Editing a minibinder against an Escherichia coli glycosyltransferase

Target, an E. coli glycosyltransferase: MGFDNDSKIVLGLGRFVDVKNFEHLIKCVPYLPCDYKVVLVGGGDNLTVYKKIIGELNLINRVFIFESTLEPEKFYQIADVFCLTSTYEPFGQVLIEASFCGLNIVAFDSDLKGIDTATNSIFIHDCDFYFPVSSFELSDFAKEIINAVTCNRSSLCQNEFNKQYNWKALIERLSID

Starting binder: MPPPERSLRELTEAFRAAGDDEAEQRRIAREAASYVFYSIGGVREPTDEFVDRLARIARAALRRAQ

Computed backbone of the complex, before any changes:
């Protein structure tokens, strides 16, 4: 016990730079149910911008930022969905890692104008867990996040005991930081 | 590179089903990495370092509570 087991964890992981576009994910949060939490893992030049947006939108209890790590597996273990908001992503190592850990994936449709990613090619045979967003509207991205969270997930990446333990440990690190 | 034989979802399920068989887990992780390299038009094989990282991450993330 010690944290809200009903939280839905929306994960973004990568450098905090313009092409990763985590601003879009933060701005989606007002369109998500109140039990949805965004977890961003990374660091970089845009950290200050993201903290400012979180404050302006009153999201301090909805969006949690963690330092980059060489051991991302605890984040993949607790996540209910992985979001790639990148506008440029020719390979996407974290995308491979998240999908191989059984996470459903929400990302911009690679065919969307202004998007240069490989997601449609990577998931051409795996449409069951790939949720492309065919617009830049925040509400459309949020809708696919909800669809991906409510769809049946592979049990391979969810262990309720480990999720509760890992979420508590991660939140305690934020309190110290 | 040969076309992929299994989807990423099928490979994830196979990885879990391999249980404690780390050699089989590593083979499946290589197949998953190769699948992605093939999907983006790559001709290079995934490195051992990439495969070992993928297997380590998946093993830790998918490990059953004792």
């Amino acid at each position: 016990m010690g944290f809200d087991n009903d939280s839905k964890i929306v994960l973004g992981l990568g450098r905090f730079v313009d092409v990763k576009n985590f601003e879009h994910l933060i701005k989606c949060v007002p369109y998500l149910p109140c039990d949805y939490k965004v977890v961003l893992v990374g660091g970089g030049d845009n950290l200050t911008v993201y903290k400012k947006i979180i404050g302006e939108l009153n999201l301090i209890n909805r969006v949690f930022i963690f330092e980059s790590t060489l051991e991302p597996e605890k984040f993949y273990q607790i996540a209910d969905v992985f979001c790639l908001t990148s506008t440029y992503e020719p390979f996407g190592q974290v995308l491979i890692e998240a999908s191989f850990c059984g996470l459903n994936i929400v990302a911009f449709d690679s065919d969307l104008k202004g998007i240069d990613t490989a997601t449609n090619s990577i998931f051409i045979h795996d449409c069951d867990f790939y949720f492309p967003v065919s617009s830049f509207e925040l509400s459309d991205f949020a809708k696919e996040i909800i669809n991906a969270v409510t769809c049946n997930r592979s049990s391979l990446c969810q262990n309720e005991f480990n999720k509760q333990y890992n979420w508590k440990a991660l939140i305690e690190r934020l309190s110290i930081d | 590179m040969p076309p992929p034989e299994r989807s990423l979802r099928e490979l994830t399920e196979a990885f879990r089903a391999a249980g404690d068989d780390e050699a089989e887990q590593r083979r499946i992780a290589r197949e998953a990495a190769s699948y992605v390299f093939y999907s983006i038009g790559g001709v290079r094989e995934p490195t051992d370092e990439f495969v070992d990282r993928l297997a380590r991450i998946a093993r830790a993330a998918l490990r059953r509570a004792q």

All structures and binding effects below are model predictions, and none was measured.

Round 1. R9D was predicted to bind far worse than the starting design, which remained the baseline. In the binder's first helix, R9 had rested against target F129 and made a backbone hydrogen bond to target D126. The variant could not be placed reliably, but a negative charge near the target's acidic D126 and D128 may have been unfavorable.

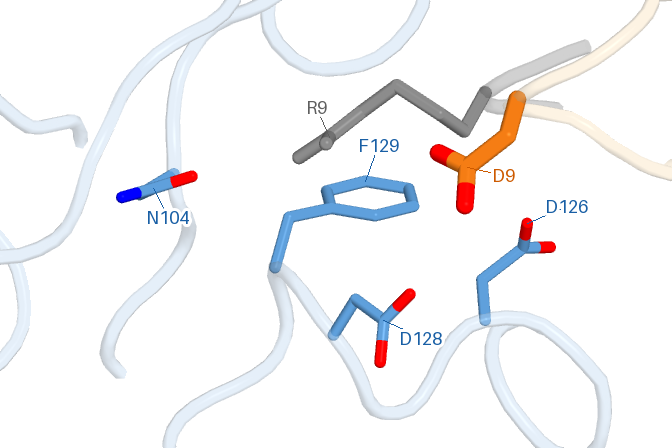
R9D laid onto the earlier pose near target D126, D128 and F129, with the old side chain gray, the new one orange and target residues blue. Here and below, any dashes link polar atoms that lie close in one sampled model; the description keeps to bonds found in a majority of the models.

Round 2. F15L+A65R decreased predicted affinity and was dropped. Binder L15, in helix 1, still contacted target F100, while R65, in the tail, gave up target F161 and only grazed N159. Binder S39 lost target I122, and the hydrogen bond from binder T12 moved from the target backbone at F100 to S99. The two edits' effects could not be separated.

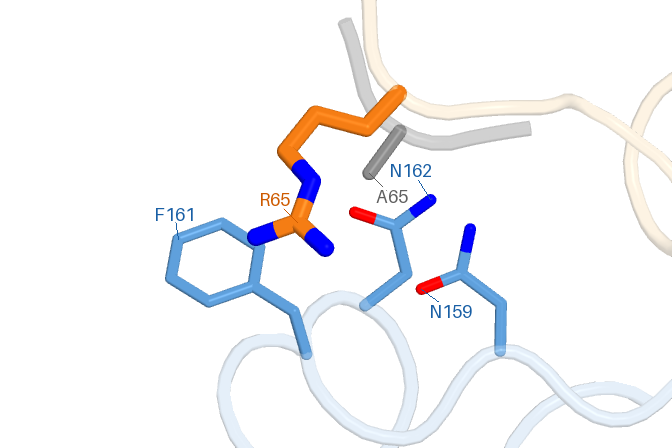
A65R with target N159, F161 and N162.

Round 3. S39M+A65S was predicted to bind better and became the baseline. In helix 2, binder S39 had contacted target I122, whereas M39 lay against I124 and made a backbone hydrogen bond to S121. Binder S65 left target F161 and just brushed N159 and N162. Methionine's longer, nonpolar side chain may have suited the isoleucine surface, though neither edit was tested alone.

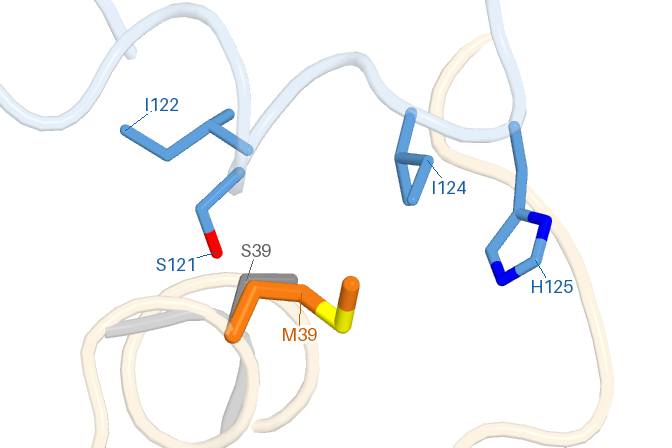
S39M with target S121, I122, I124 and H125.

Round 4. A58E was predicted to be strongly deleterious and was rejected. Binder A58, in helix 3, had sat against target F100, and the variant yielded no dependable pose. Glutamate probably brought too much bulk to this close fit, along with a charge poorly suited to an aromatic surface near target E97.

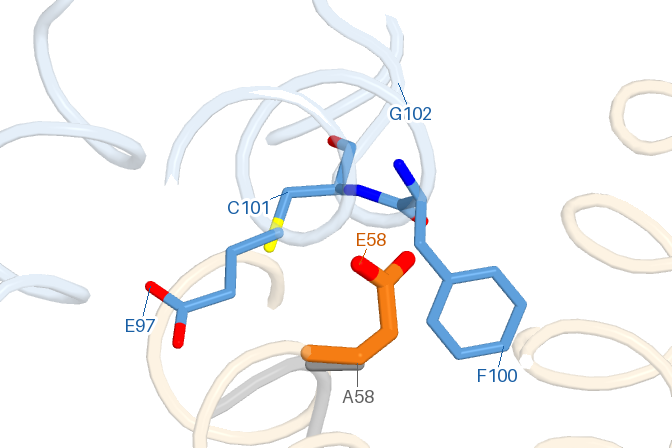
A58E laid onto the earlier pose near target E97, F100 and C101.

Round 5. With R53L, predicted affinity fell sharply, and the baseline stood. Binder R53, in helix 3, had formed a salt bridge with target E97, which leucine cannot do. The variant's position on the target was uncertain, but leaving that carboxylate without its partner was a plausible cost.

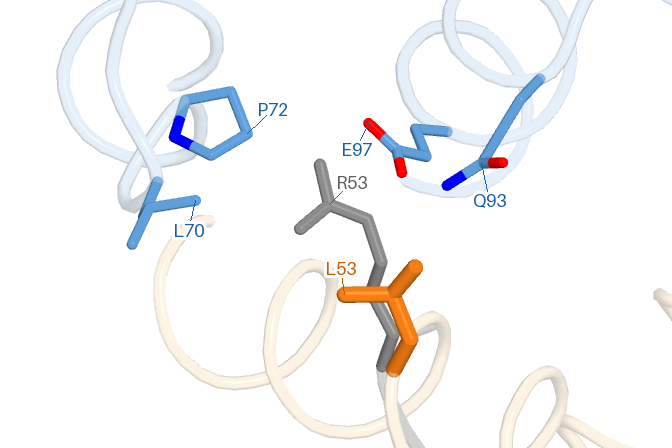
R53L laid onto the earlier pose near target P72, Q93 and E97.

Round 6. R56D was predicted to bind worse and was not kept. One helical turn beyond R53, binder R56 had paired with target E73 and hydrogen-bonded to the backbone of target L70. D56 held no lasting contact. Aspartate is short and shares the charge of E73, so it probably could replace neither interaction.

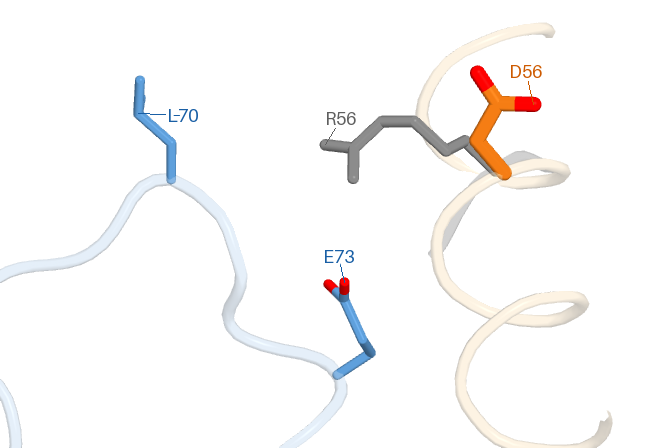
R56D with target L70 and E73.

Round 7. L8F+E13D lowered predicted affinity and was discarded. In helix 1, binder L8 had touched target F123 and made a backbone hydrogen bond to D126. F8 lost that bond but spread across a largely nonpolar target patch including I96, F100, I122, F123 and F129. Binder position 13 had no stable contact before or after. Binder R9 gained a salt bridge to target D128 but lost its backbone bond to D126, and binder T12 lost its bond to target F100. The larger ring may have displaced the helix, trading hydrogen bonds for packing.

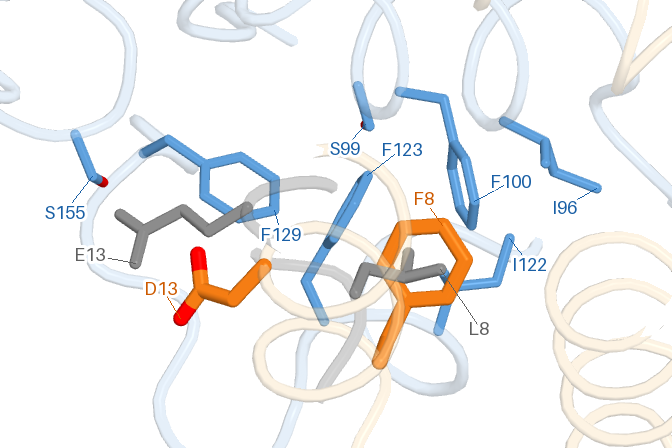
L8F+E13D with target I96, F100, I122, F123 and F129.

Round 8. R9Y+E13S was predicted to be deleterious, leaving the baseline unchanged. Binder R9 had contacted target G102, F129 and L156 and hydrogen-bonded to the G102 backbone, despite lying near the like-charged target R153. Y9 retained only F129 and the backbone bond to D126, while binder S13, like E13, stayed unengaged. Binder T12 and R16 also lost hydrogen bonds to the target backbone. Arginine's reach and hydrogen-bond donors may have mattered, although the paired edit left this uncertain.

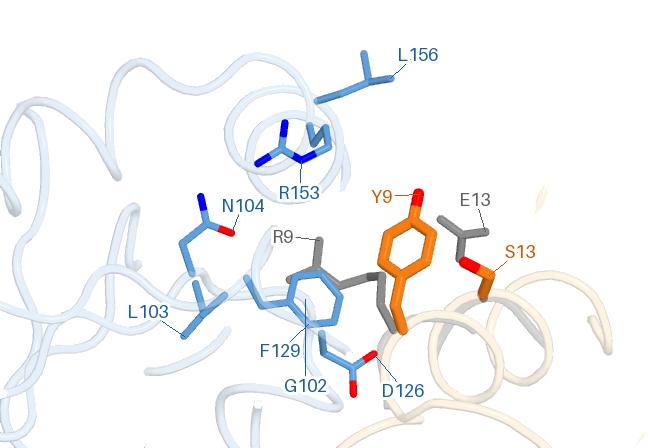
R9Y+E13S with target G102, D126, F129, R153 and L156.

Round 9. V36A+R53K was predicted to bind worse and was set aside. Binder K53 preserved the salt bridge to target E97. In helix 2, binder A36 kept target I96 and touched F91 but lost I122. Binder I40 also lost target A118, and binder R16 lost its bond to the backbone of target L156. Thinner hydrophobic packing was a possible cause, but lysine could also have been an imperfect substitute for arginine.

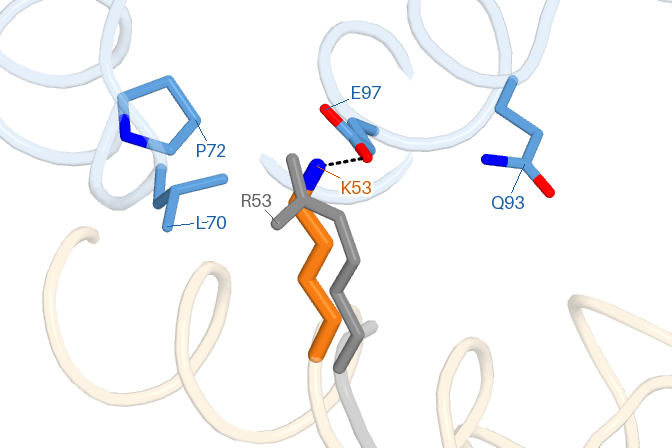
R53K with target P72, Q93 and E97.

Round 10. T12R+Y35Q caused a large decrease in predicted affinity and was rejected. Binder T12, in helix 1, had lain against target F100 and hydrogen-bonded to its backbone. R12 still touched F100 and reached G102, but bonded to S99 instead. In helix 2, binder Y35 had hydrogen-bonded to the backbone of target I122 and rested on H125, whereas Q35 settled on neither. Binder A29 and F50 lost target F100 and F91, respectively, suggesting that the disturbance spread.

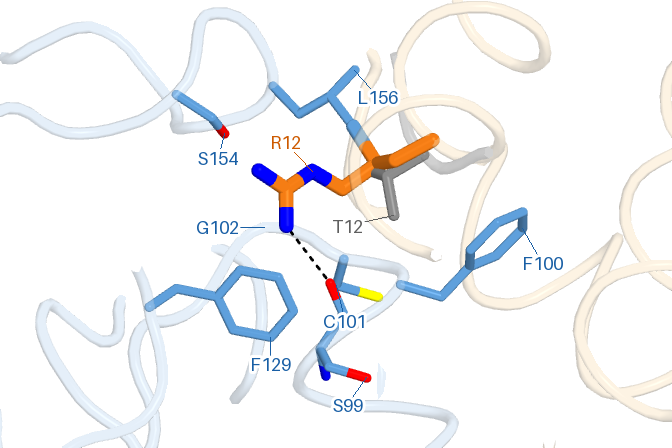
T12R with target S99, F100, C101 and G102.

Round 11. Predicted affinity decreased with E13W+Y35V, so the baseline held. Binder W13 found target F161, where E13 had lacked a regular partner. Binder V35 lost both the hydrogen bond to target I122 and the contact with H125. Neither glutamine nor valine had reproduced these interactions, which suggested a need for tyrosine's ring and hydroxyl, though both came with another edit.

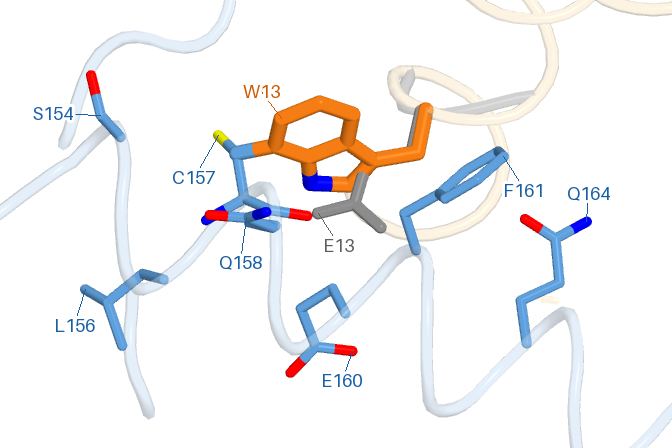
E13W near target L156, E160 and F161, with the old binder laid onto the new pose.

Round 12. I40F+A58Y was predicted to bind much worse and was dropped. In helix 2, binder I40 had contacted target F91, A118 and I122, of which F40 kept only F91. Binder Y58 extended beyond target F100 to C101 and L156. Neighboring contacts rearranged, with binder V36 moving from target I122 to F91 and binder F50 losing F91. Either ring may have crowded the interface, and crowding at position 58 would also fit round 4.

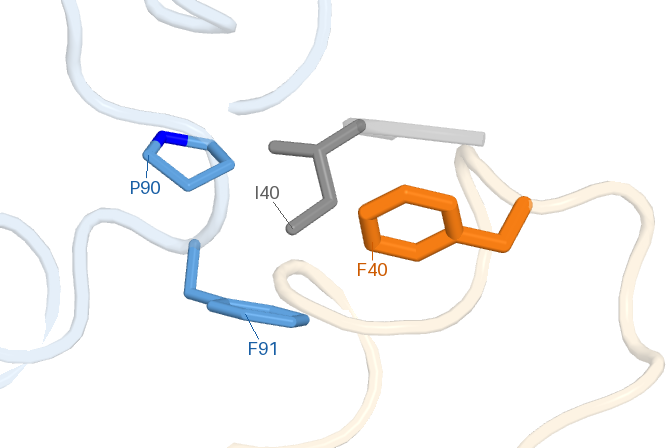
I40F near target P90 and F91, with the old binder laid onto the new pose.

Round 13. F50V was predicted to be highly deleterious and was not carried forward. Binder F50, in helix 3, had covered target F91, Q93 and I96, while V50 scarcely reached Q93. Binder T12, A29 and L62 also lost interactions with target F100 or C101. Valine was probably too small to fill the space, loosening the fit farther along the interface.

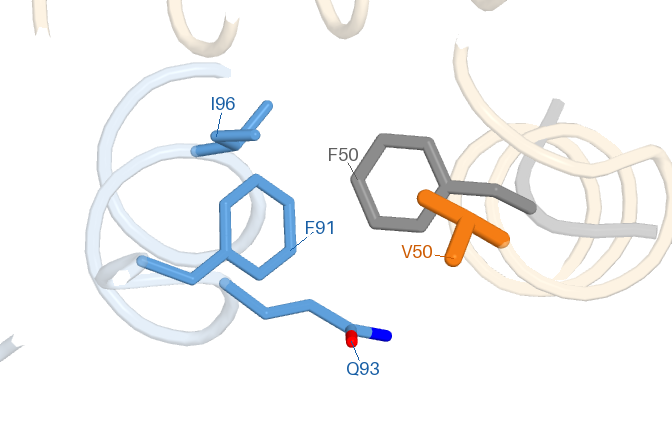
F50V with target F91, Q93 and I96.

Round 14. F15V cut predicted affinity steeply and was discarded. Binder V15 no longer held target F100, and binder F50 lost target F91, although binder R53 gained target P72. Leucine had maintained the F100 contact in round 2, within a less damaging pair of edits. Together, the results suggested that position 15 needed enough length to reach the target's ring.

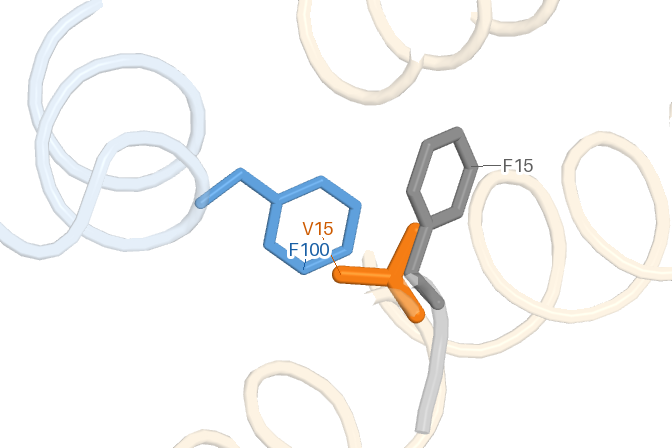
F15V with target F100.

Round 15. T12Y was predicted to bind worse, and the baseline stayed. Binder Y12 lay across target F100, C101 and G102 but lacked threonine's hydrogen bond to the F100 backbone. Binder A29 and L62 lost target F100 and C101, respectively. As with arginine in round 10, a large side chain seemed to gain surface at the expense of a close, well-placed bond.

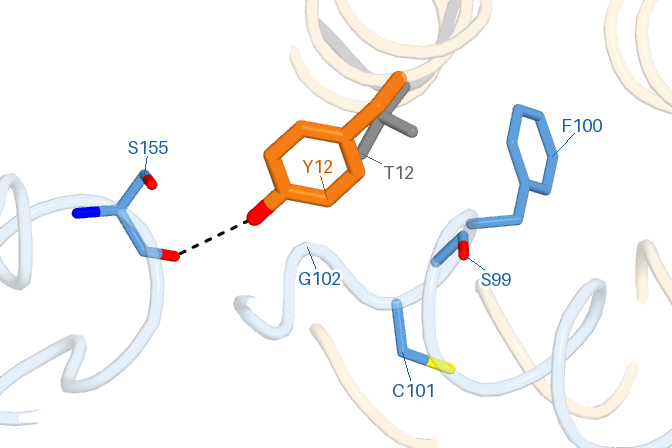
T12Y with target F100, C101 and G102.

Round 16. L11N increased predicted affinity and became the new baseline, retaining S39M+A65S. Binder position 11, in helix 1, made only glancing contact with target F100 as either residue. Nearby, binder L8 shifted from target F123 to F100, binder R9 gained packing against target D126, and binder I28 lost F100. The helix may have settled differently, but the contacts did not clearly explain the gain.

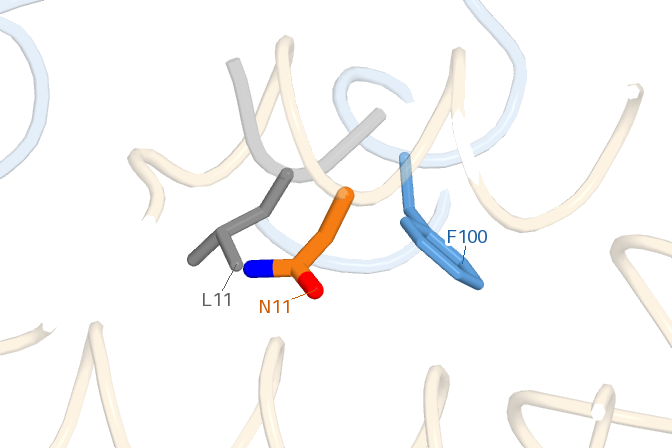
L11N with target F100.

Round 17. S7N was predicted to be deleterious and was not adopted. In the loop before helix 1, binder S7 had hydrogen-bonded to target D126. N7 leaned against D126 and bonded to the backbone of target H125 instead. Binder M39 gained H125, but binder Y35 lost both H125 and its bond to target I122, and binder R9 lost packing against D126. The longer amide may have upset this cluster of interactions.

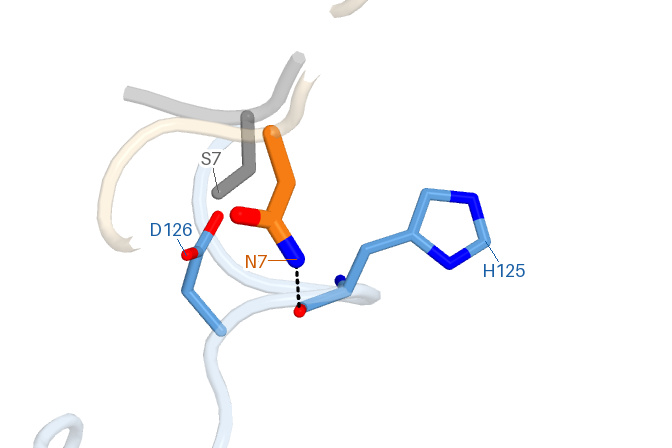
S7N with target H125 and D126.

Round 18. R9N+R56F was predicted to bind far worse and was rejected, with no trustworthy pose obtained. Binder R9 had contacted target G102, D126 and F129 and hydrogen-bonded to the L103 backbone, while binder R56 had engaged target L70 and E73. Asparagine probably lacked the reach for the first site, and phenylalanine offered no charge or side-chain hydrogen bond for the second. Their separate costs were unknown.

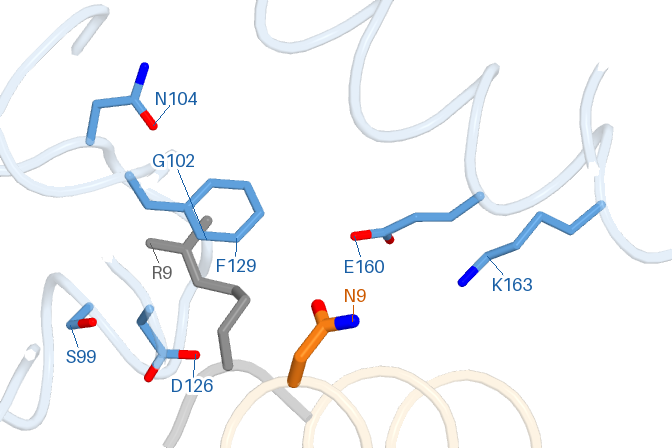
R9N laid onto the earlier pose near target G102, D126 and F129.

The best design was the round 16 baseline, L11N+S39M+A65S, which had a confidently modelled interface and was predicted to bind far better than the start.

Final binder: MPPPERSLRENTEAFRAAGDDEAEQRRIAREAASYVFYMIGGVREPTDEFVDRLARIARAALRRSQ

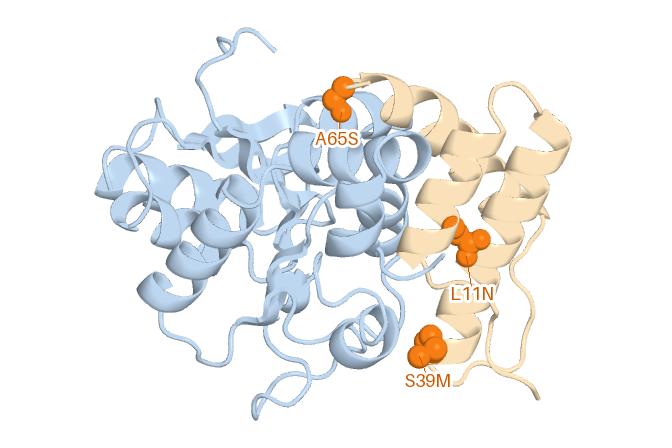
The final complex, with the target pale blue, the binder pale orange and the side chains that differ from the start as orange spheres.

The predictions favored a closely fitted hydrophobic core. Around target F100, they preferred phenylalanine at binder position 15, compact hydrogen-bonding threonine at 12 and small alanine at 58. Target F91, I96 and I122 were best served by a large ring at binder position 50 and, on evidence from paired edits, branched aliphatic residues at 36 and 40. Methionine at 39, serine at 65 and asparagine at 11 accompanied the predicted gains, with only the last tested alone.

Around that core, the predictions favored arginines at binder positions 53 and 56 for target E97 and E73. Along the target's loops, they favored binder S7 for D126, leucine at 8, a long hydrogen-bonding arginine at 9 and tyrosine at 35 for the I122 backbone. They argued against acidic residues at binder positions 9, 56 and 58, shrinking 15 or 50, and enlarging 8, 12 or 58, where extra contact came with weaker predicted binding.